# Side-chain swaps in a minibinder against RNA 2',3'-cyclic phosphodiesterase

The target is RNA 2',3'-cyclic phosphodiesterase from Betaproteobacteria.

Target sequence: MTHPDASAPTDRLFLALWPDTRLRGALARHADDWRWPRSARRVRTEKLHLTLHFIGEVVRSRTAALIDALAVPCAPFQLALGRPANWAHGLAVLEIVRPPAALADLHGALGEALQRAGLAVERRAFRPHVTLARQAAGALPPAQGPELAWAVRGYALVVSDPGAGGGYRVLAHYPAQGAGG

Starting binder: NYRYRYSSDSLNAYFYVDIGEDSVYVYAYYRSRDKSGKRRSKSLKKSKKASKKKRKKVKKLAEDYLWALEDADEEDIKELFEEFEEEFEKIFNQ

Backbone model:
């Protein structure tokens, strides 16, 4: 009969485009222009992001190797934020307007790197967006979406820490490179 | 197949949906412990024959729930699992 072991500790990880402070402020100000139902819970400004890949639970001892494995070439590009939308189950989001090919290329390259590292890759079609609020069914966006430019200069590997007040901690930043990359 | 897993000291949750040729399979559960140590659990495990129309509805439901589960906190995760069960049953009780 095997004795019970403490499970090896894990971190809940995702890959994301991580807005700088100015863009986070602009997103928060845009969110102020929505008419929110009482139930709505806005995403805190420091947690605003665009998810590239949700990775899930990874044994913490594997983190250093994963950080290295997820370093892929990333050309800089611009994103247009965005088209307000209400997604099912109370998500209020800004969708990326006319996503550039470079975003899809980055998403694909990271997917391949995850597969080489033995990690599952999400099957849903990539729908690039920033979530503004949860439990926001019936929220009314402003008539015009914001006209925010996001100068993407890299991506990040992030820990989603369920017990921490801040919730997210960046483990690694990956700067964008030139075309020779 | 559509999969989601979350594990912490206070919540273990699993979501799985498979769309077959003539059927759908769902296995979704969570088990939680509150601050006082009280446990709560809920599970749904179903295999259903399903028309093409119903299979498309289940596929969309699963995809929508995975979007909502992404980055959800633990209270949202539990609520979403309960709502998923209700919405799934509506597809087959219409």
């Amino acid at each position: 009969m095997t004795h019970p072991d403490a499970s090896a500790p894990t971190d809940r990880l995702f890959l994301a485009l991580w807005p700088d402070t100015r863009l986070r402020g602009a997103l928060a100000r845009h969110a102020d222009d929505w008419r929110w139902p009482r139930s709505a819970r806005r995403v805190r400004t420091e947690k605003l992001h665009l998810t590239l890949h949700f990775i899930g639970e990874v044994v913490r001892s594997r983190t250093a190797a994963l950080i290295d494995a997820l370093a892929v070439p990333c050309a800089p590009f611009q994103l247009a934020l965005g088209r307000p939308a209400n997604w099912a189950h109370g998500l209020a989001v800004l969708e990326i307007v006319r996503p550039p090919a470079a975003l899809a290329d980055l998403h694909g390259a990271l997917g391949e790197a995850l597969q080489r590292a033995g990690l599952a890759v999400e099957r849903r079609a990539f729908r690039p967006h920033v979530t503004l609020a949860r439990q926001a069914a019936g929220a009314l966006p402003p008539a015009q979406g914001p006209e925010l430019a996001w100068a993407v200069r890299g991506y990040a590997l992030v820990v989603s820490d369920p017990g921490a007040g801040g919730g997210y901690r960046v483990l690694a930043h990956y700067p964008a490179q030139g075309a020779g990359g | 197949n559509y999969r989601y897993r979350y594990s912490s000291d206070s919540l273990n949750a699993y979501f799985y949906v498979d769309i077959g040729e003539d059927s759908v399979y769902v296995y979704a559960y969570y088990r939680s412990r509150d601050k006082s140590g009280k446990r709560r659990s809920k599970s749904l495990k179903k295999s259903k024959k399903a028309s093409k129309k119903k299979r498309k509805k289940v596929k969309k439901l699963a995809e929508d729930y995975l979007w909502a589960l992404e980055d959800a906190d633990e209270e949202d995760i539990k609520e979403l699992f309960e709502e998923f069960e209700e919405e799934f049953e509506k597809i087959f009780n219409q």

Every structure here is a prediction, and every binding outcome is inferred from those structures, not measured.

## Round 1: Glu63→Met, Glu74→Arg, Glu83→Lys

The binder's Glu63 rests against target Arg124, while its Glu74 and Glu83 graze target Pro162 and His89. Computed binding goes down sharply with these swaps. Met63 still meets that arginine, but the binder shifts and its Tyr4 leaves target Arg12 and Phe54. Trading acids for bases may suit this arginine-rich surface poorly.

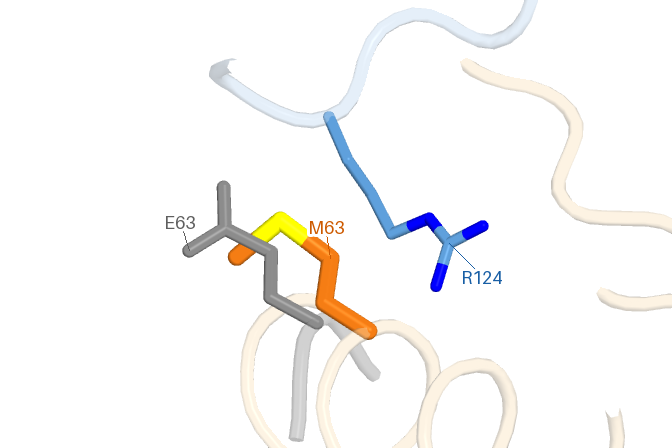
Glu63→Met beside target Arg124, with the old side chain gray, the new one orange and target residues blue. Throughout, dashed lines are the polar contacts of just the one model drawn; the discussion ignores those that don't recur across predictions.

## Round 2: Ala68→Asp, Glu70→Ser, Asp71→Tyr

The backbones of binder Ala68 and Glu70 hydrogen-bond to target Arg134. Glu70 also lies against the target's Thr51 and Phe54, and Asp71 bonds to its His49. The variant scores far below the starting design. The model cannot place it reliably, so its contacts offer no explanation.

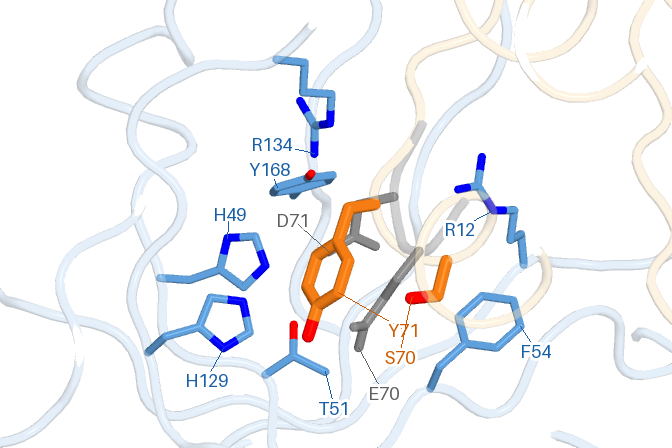
Asp71→Tyr and Glu70→Ser among target Arg12, His49, Thr51, Phe54 and Arg134.

## Round 3: Asp71→Lys, Ala72→Phe, Glu74→Ala

Binder Asp71 bonds to target His49, Ala72 skims target Arg12 and Arg134, and Glu74 is peripheral. This version is expected to be a much weaker binder. Lys71 reaches the target's Leu91, His129, Thr131 and Arg134, while Phe72 adds little. A positive charge beside that arginine may cost more than the new contacts return.

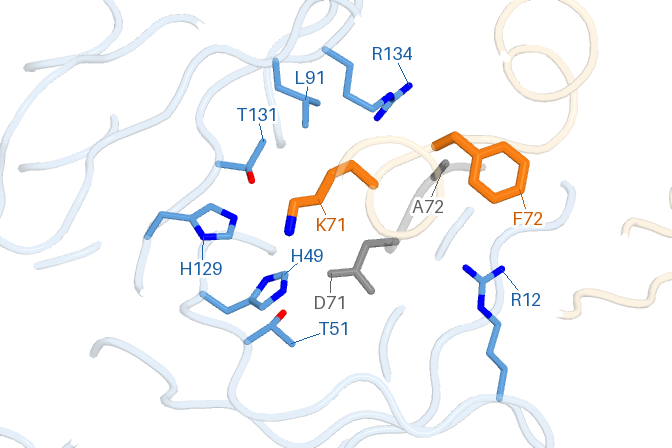
Asp71→Lys and Ala72→Phe near target His49, His129 and Arg134.

## Round 4: Glu74→Ile, Asp76→Ser

Binder Glu74 grazes target Pro162, and Asp76 forms salt bridges with target Arg41 and Arg134 and a hydrogen bond with target Gln135. The pair is predicted to diminish binding. Ile74 stays marginal, and Ser76 keeps only a hydrogen bond to the target's Arg41. The lost charge pairing is a plausible cause.

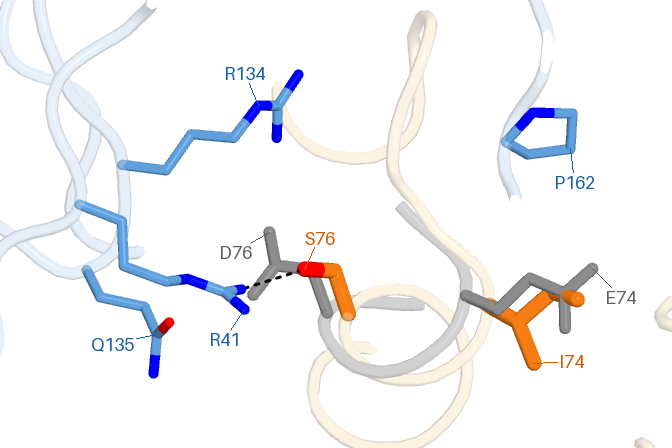
Asp76→Ser and Glu74→Ile with target Arg41, Arg134, Gln135 and Pro162.

## Round 5: Asp64→His, Tyr65→Glu, Leu66→Glu

These neighbors in the binder's first helix touch target Ala88, His89 and Arg124, respectively. By the model, the result is less likely to bind. His64 reaches target His89 and Glu66 forms a salt bridge with target Arg124, but Tyr65's ring contact and Leu66's backbone bond disappear. Added acid apparently does not guarantee a gain.

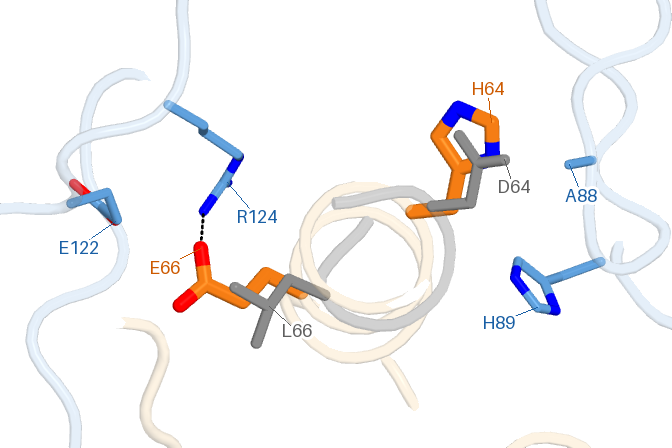
Asp64→His and Leu66→Glu near target Ala88, His89 and Arg124.

## Round 6: Glu63→Leu, Glu74→Arg, Glu83→Asp

Binder Glu63 leans on target Arg124, with Glu74 and Glu83 at the fringe. Computed binding goes down, and the starting sequence remains the working design. Leu63 keeps the arginine contact, but binder Tyr4 again leaves target Arg12 and Phe54. The drop is milder than in round 1, perhaps because position 83 stays acidic.

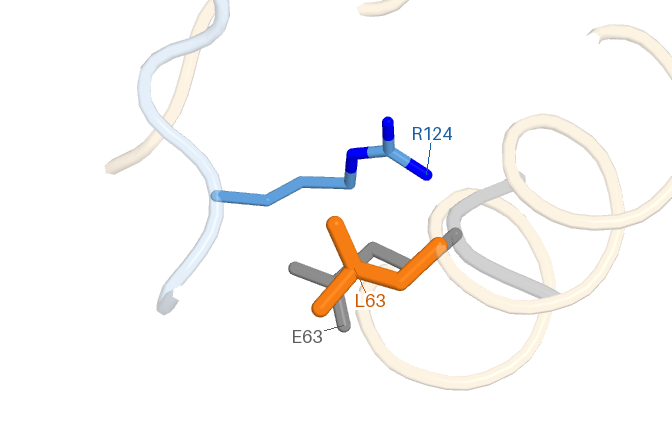
Glu63→Leu beside target Arg124.

## Round 7: Ser10→Lys, Trp67→Tyr

Ser10, in a binder loop, has no stable partner, while Trp67 sits among the target's Trp87, Arg124, Arg127 and His129. Together the swaps are predicted to boost binding, and both enter the working design.

Tyr67 keeps those neighbors and adds a hydrogen bond to the backbone of target Ala125, plausibly through its hydroxyl. Lys10 bonds to the backbone of target Thr10 and uses its own backbone to hold target Glu57. The binder also resettles, with its Tyr6 taking over from Tyr4 at target Arg12 and Phe54. Either swap could drive the gain.

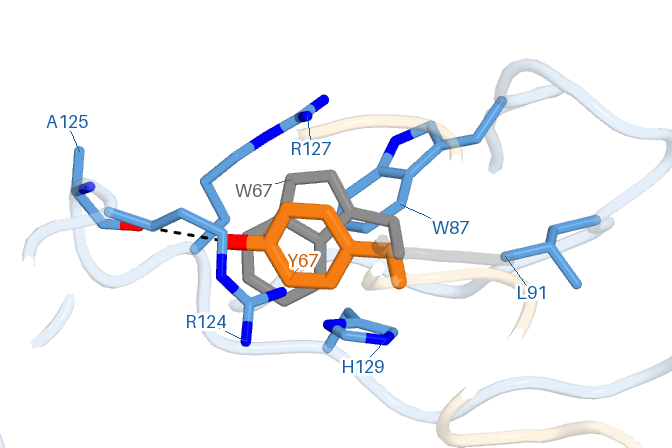
Trp67→Tyr among target Trp87, Arg124, Ala125, Arg127 and His129.

## Round 8: Tyr6→Glu, Ala68→Ser, Glu83→Gly

Binder Tyr6 engages target Arg12 and Phe54, while Ala68 and Glu83 both meet target His89. The variant scores far below the working design. Ser68 keeps its contact, but Glu6 and Gly83 lose their hydrogen bonds. Glycine may also loosen the binder's second helix.

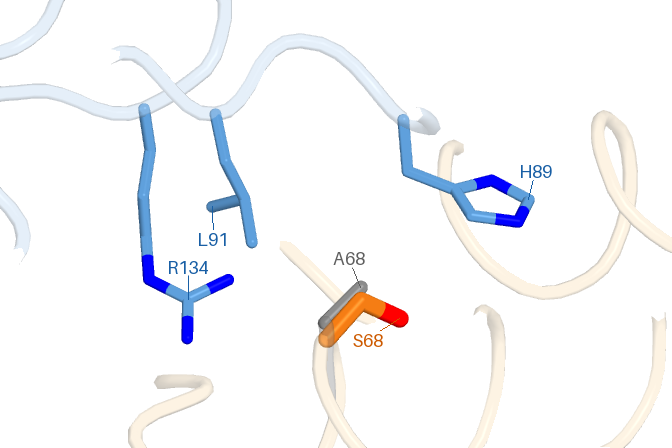
Ala68→Ser near target His89, Leu91 and Arg134.

## Round 9: Lys10→Asn, Leu80→Glu, Glu83→Met

Binder Lys10 holds target Thr10 and Glu57, while Leu80 and Glu83 contact target His89. The model makes this combination much less likely to bind. Glu80 and Met83 both still reach the histidine, but Asn10 has no lasting partner, suggesting that the loop has lost an anchor.

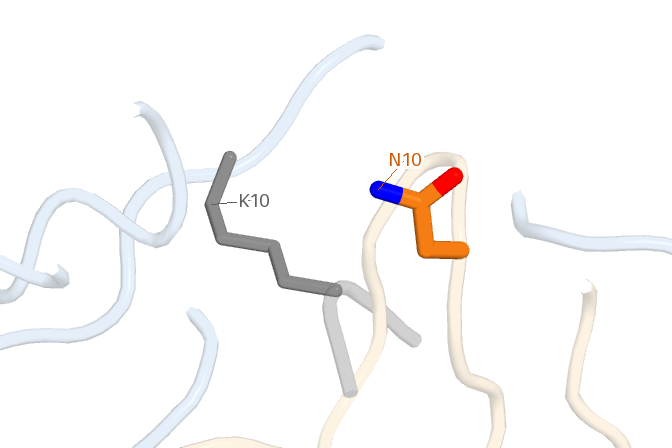
Lys10→Asn, with the old binder overlaid on the new pose and no target residue near enough to draw.

## Round 10: Ser8→Arg, Glu74→Leu, Glu83→Tyr

Binder Ser8 hydrogen-bonds to target Glu57, Glu83 does so to target His89, and Glu74 skims target Pro162 and Gly163. A much weaker binder is expected. Arg8 gains a salt bridge with the target's Glu57, but Tyr83 only leans on the histidine and Leu74 loses touch. Removing the acids and rearranging the first strand's contacts may outweigh the bridge.

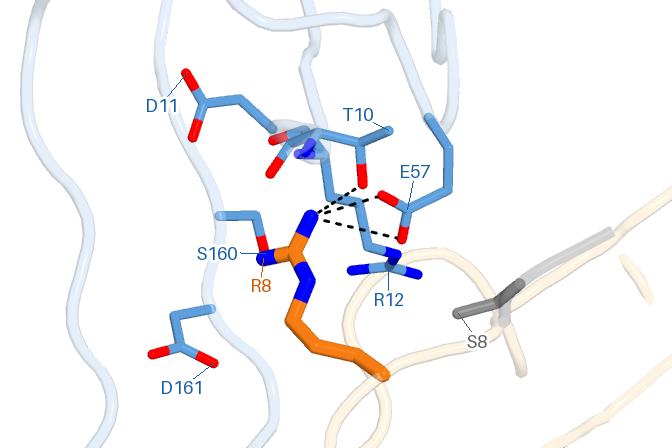
Ser8→Arg near target Thr10 and Glu57, with the old binder overlaid on the new pose.

## Round 11: Arg5→Lys, Ala72→Met, Leu80→Phe

Binder Arg5 grazes target Glu122, Ala72 lies loosely by target Arg12 and Arg134, and Leu80 rests on target His89. Computed binding falls steeply. Lys5 meets target Glu57, Phe80 stays on the histidine and Met72 adds nothing. The binder moves, possibly to accommodate the extra bulk.

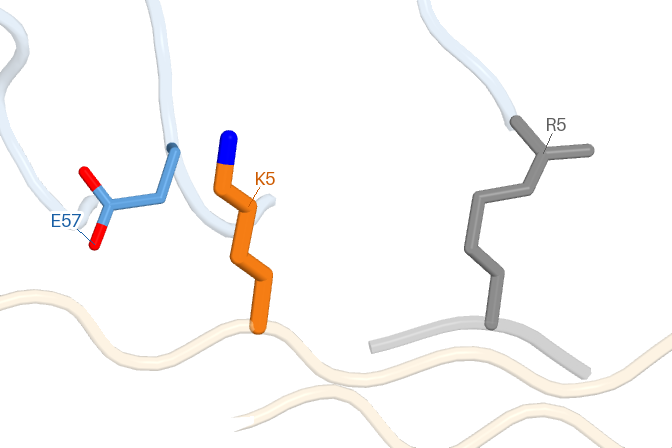
Arg5→Lys beside target Glu57, with the old binder overlaid on the new pose.

## Round 12: Asp9→Lys, Val17→Ala, Leu80→Ser

The backbone of binder Asp9 bonds to target Glu57, bringing like charges close together. Val17 has no regular target contact, and Leu80 touches target His89. This set scores above the working design and replaces it.

Lys9 keeps the backbone bond without the repulsion, a likely benefit even though no salt bridge appears. The smaller Ser80 stays against the histidine and adds a backbone hydrogen bond to it. Ala17 remains uninvolved.

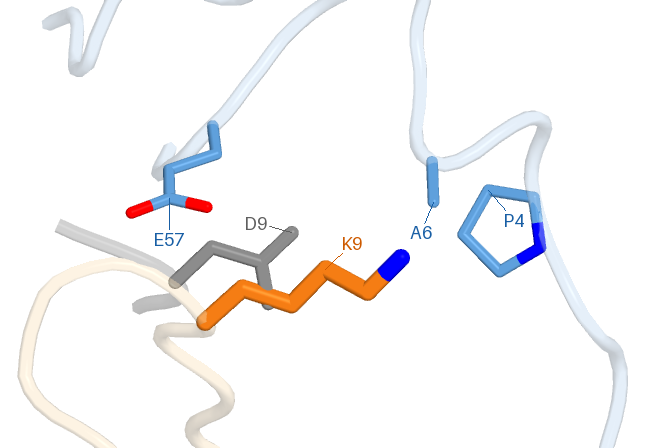
Asp9→Lys near target Pro4, Ala6 and Glu57.

## Round 13: Arg31→Asn, Leu61→Ala, Ala72→Pro

Binder Arg31 and Leu61 have no consistent target partners, and Ala72's backbone bonds to target Arg12. Computed binding goes up, so all three swaps are carried forward.

Asn31 and Ala61 make no contacts, and Pro72 loses the bond. Elsewhere, binder Lys35, Glu63 and Leu66 gain hydrogen bonds to target Gln135, Ala125 and Arg124, respectively. Proline may stiffen the loop between the helices, but the swapped residues' own contacts do not explain the gain.

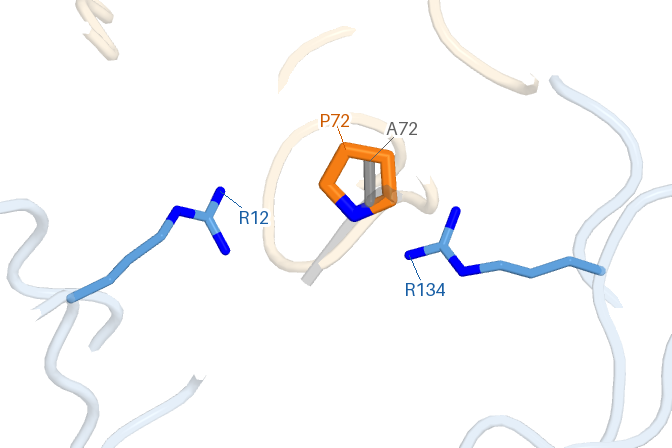
Ala72→Pro near target Arg12 and Arg134.

## Round 14: Ala68→Val, Asp76→Leu

Binder Ala68 touches target His89 and bonds through its backbone to target Arg134, while Asp76 pairs with target Arg41 and Gln135. The swaps are predicted to diminish binding greatly. Val68 reaches target Leu91 but loses the backbone bond, and Leu76 merely rests against target Arg134 and Gln135. Nonpolar contact seems a poor substitute for these polar links.

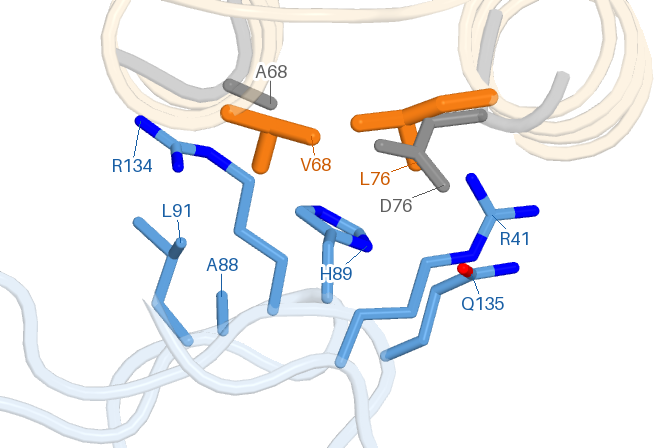
Ala68→Val and Asp76→Leu near target Arg41, His89, Leu91, Arg134 and Gln135.

## Round 15: Asn1→Gly, Ala13→Val, Lys78→Gln

Binder Asn1 brushes target Arg123, while Ala13 and Lys78 make no lasting target contact. Computed binding is essentially unchanged, and the working design stays. The replacements are just as detached, which probably explains the tolerance.

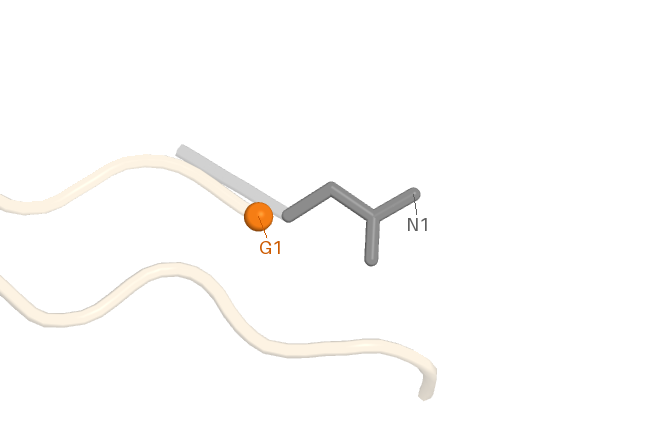
Asn1→Gly, with no target residue near enough to draw.

## Round 16: Lys10→Tyr, Asp76→Leu

Binder Lys10 links to target Thr10 and Glu57, and Asp76 to target Arg41 and Gln135. The outcome is a weaker expected binder. Tyr10 finds no partner, and Leu76 again forfeits the salt bridge. Round 14 shares that leucine and falls further, hinting that valine is costly at binder position 68.

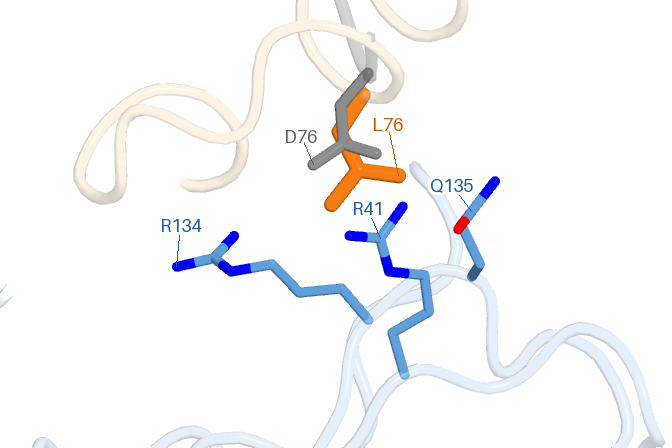
Asp76→Leu with target Arg41, Arg134 and Gln135.

## Round 17: Tyr6→Ser, Leu11→Phe, Glu63→Ser

Binder Tyr6 engages target Arg12 and Phe54, Leu11 skims target Arg12, and Glu63 contacts target Arg124 and Ala125. The variant scores about level with the working design, which is retained. Both serines largely let go, but Phe11 settles against target Arg12 and binder Tyr4 takes up target Phe54. These rings may compensate, so neither Tyr6 nor Glu63 looks indispensable.

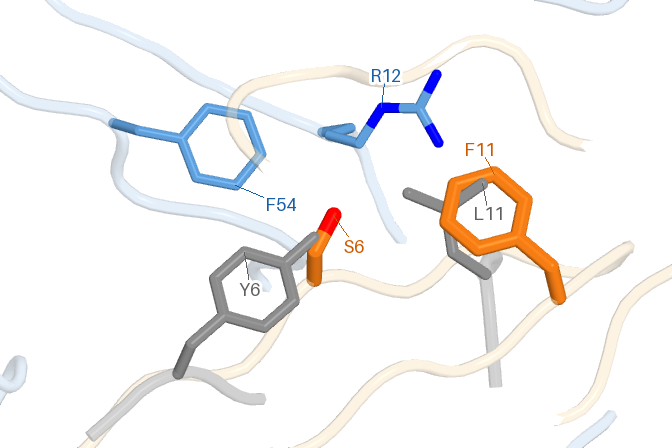
Tyr6→Ser and Leu11→Phe near target Arg12 and Phe54, with the old binder overlaid on the new pose.

## The final design

The best design combines the swaps of rounds 7, 12 and 13. It scores far above the start, and its predicted interface is confident.

Final binder: NYRYRYSSKKLNAYFYADIGEDSVYVYAYYNSRDKSGKRRSKSLKKSKKASKKKRKKVKKAAEDYLYALEDPDEEDIKESFEEFEEEFEKIFNQ

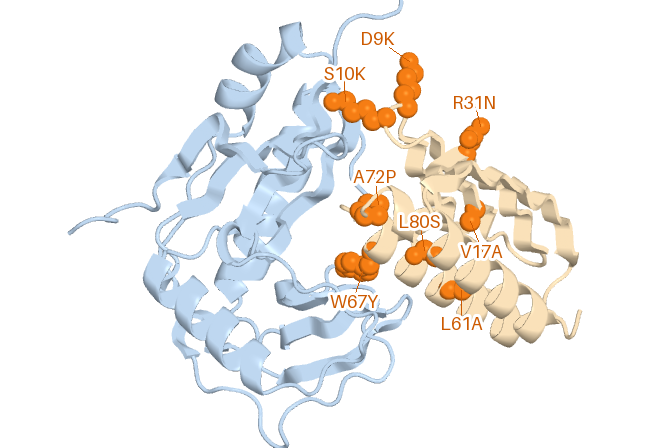
The final complex, with the target pale blue, the binder pale orange and side chains that differ from the start as orange spheres.

## What this target wants

The predictions favor acidic side chains facing the target's arginines. In the final model, binder Asp64 pairs with target Arg127, Glu70 with target Arg124, and Asp71 with target Arg12, while Asp73, Glu75 and Asp76 gather around target Arg41. Near target Glu57 the preference reverses, with lysines favored at binder positions 9 and 10.

At binder position 67, the model favors a ring that can also hydrogen-bond, as tyrosine does beside target Trp87 and Ala125. Compact residues appear to suit the binder nearby: Ala68 and Ser80 against target His89, and Pro72 between the helices.

The changes to avoid are losing the binder's Lys10, Asp71, Asp76, Glu74 or Glu83, and adding bulk at its positions 68 or 72. Every such variant is predicted to bind less well, even though Glu74 makes little contact. Because swaps always come in groups, these preferences are inferences, and no single residue's effect is isolated.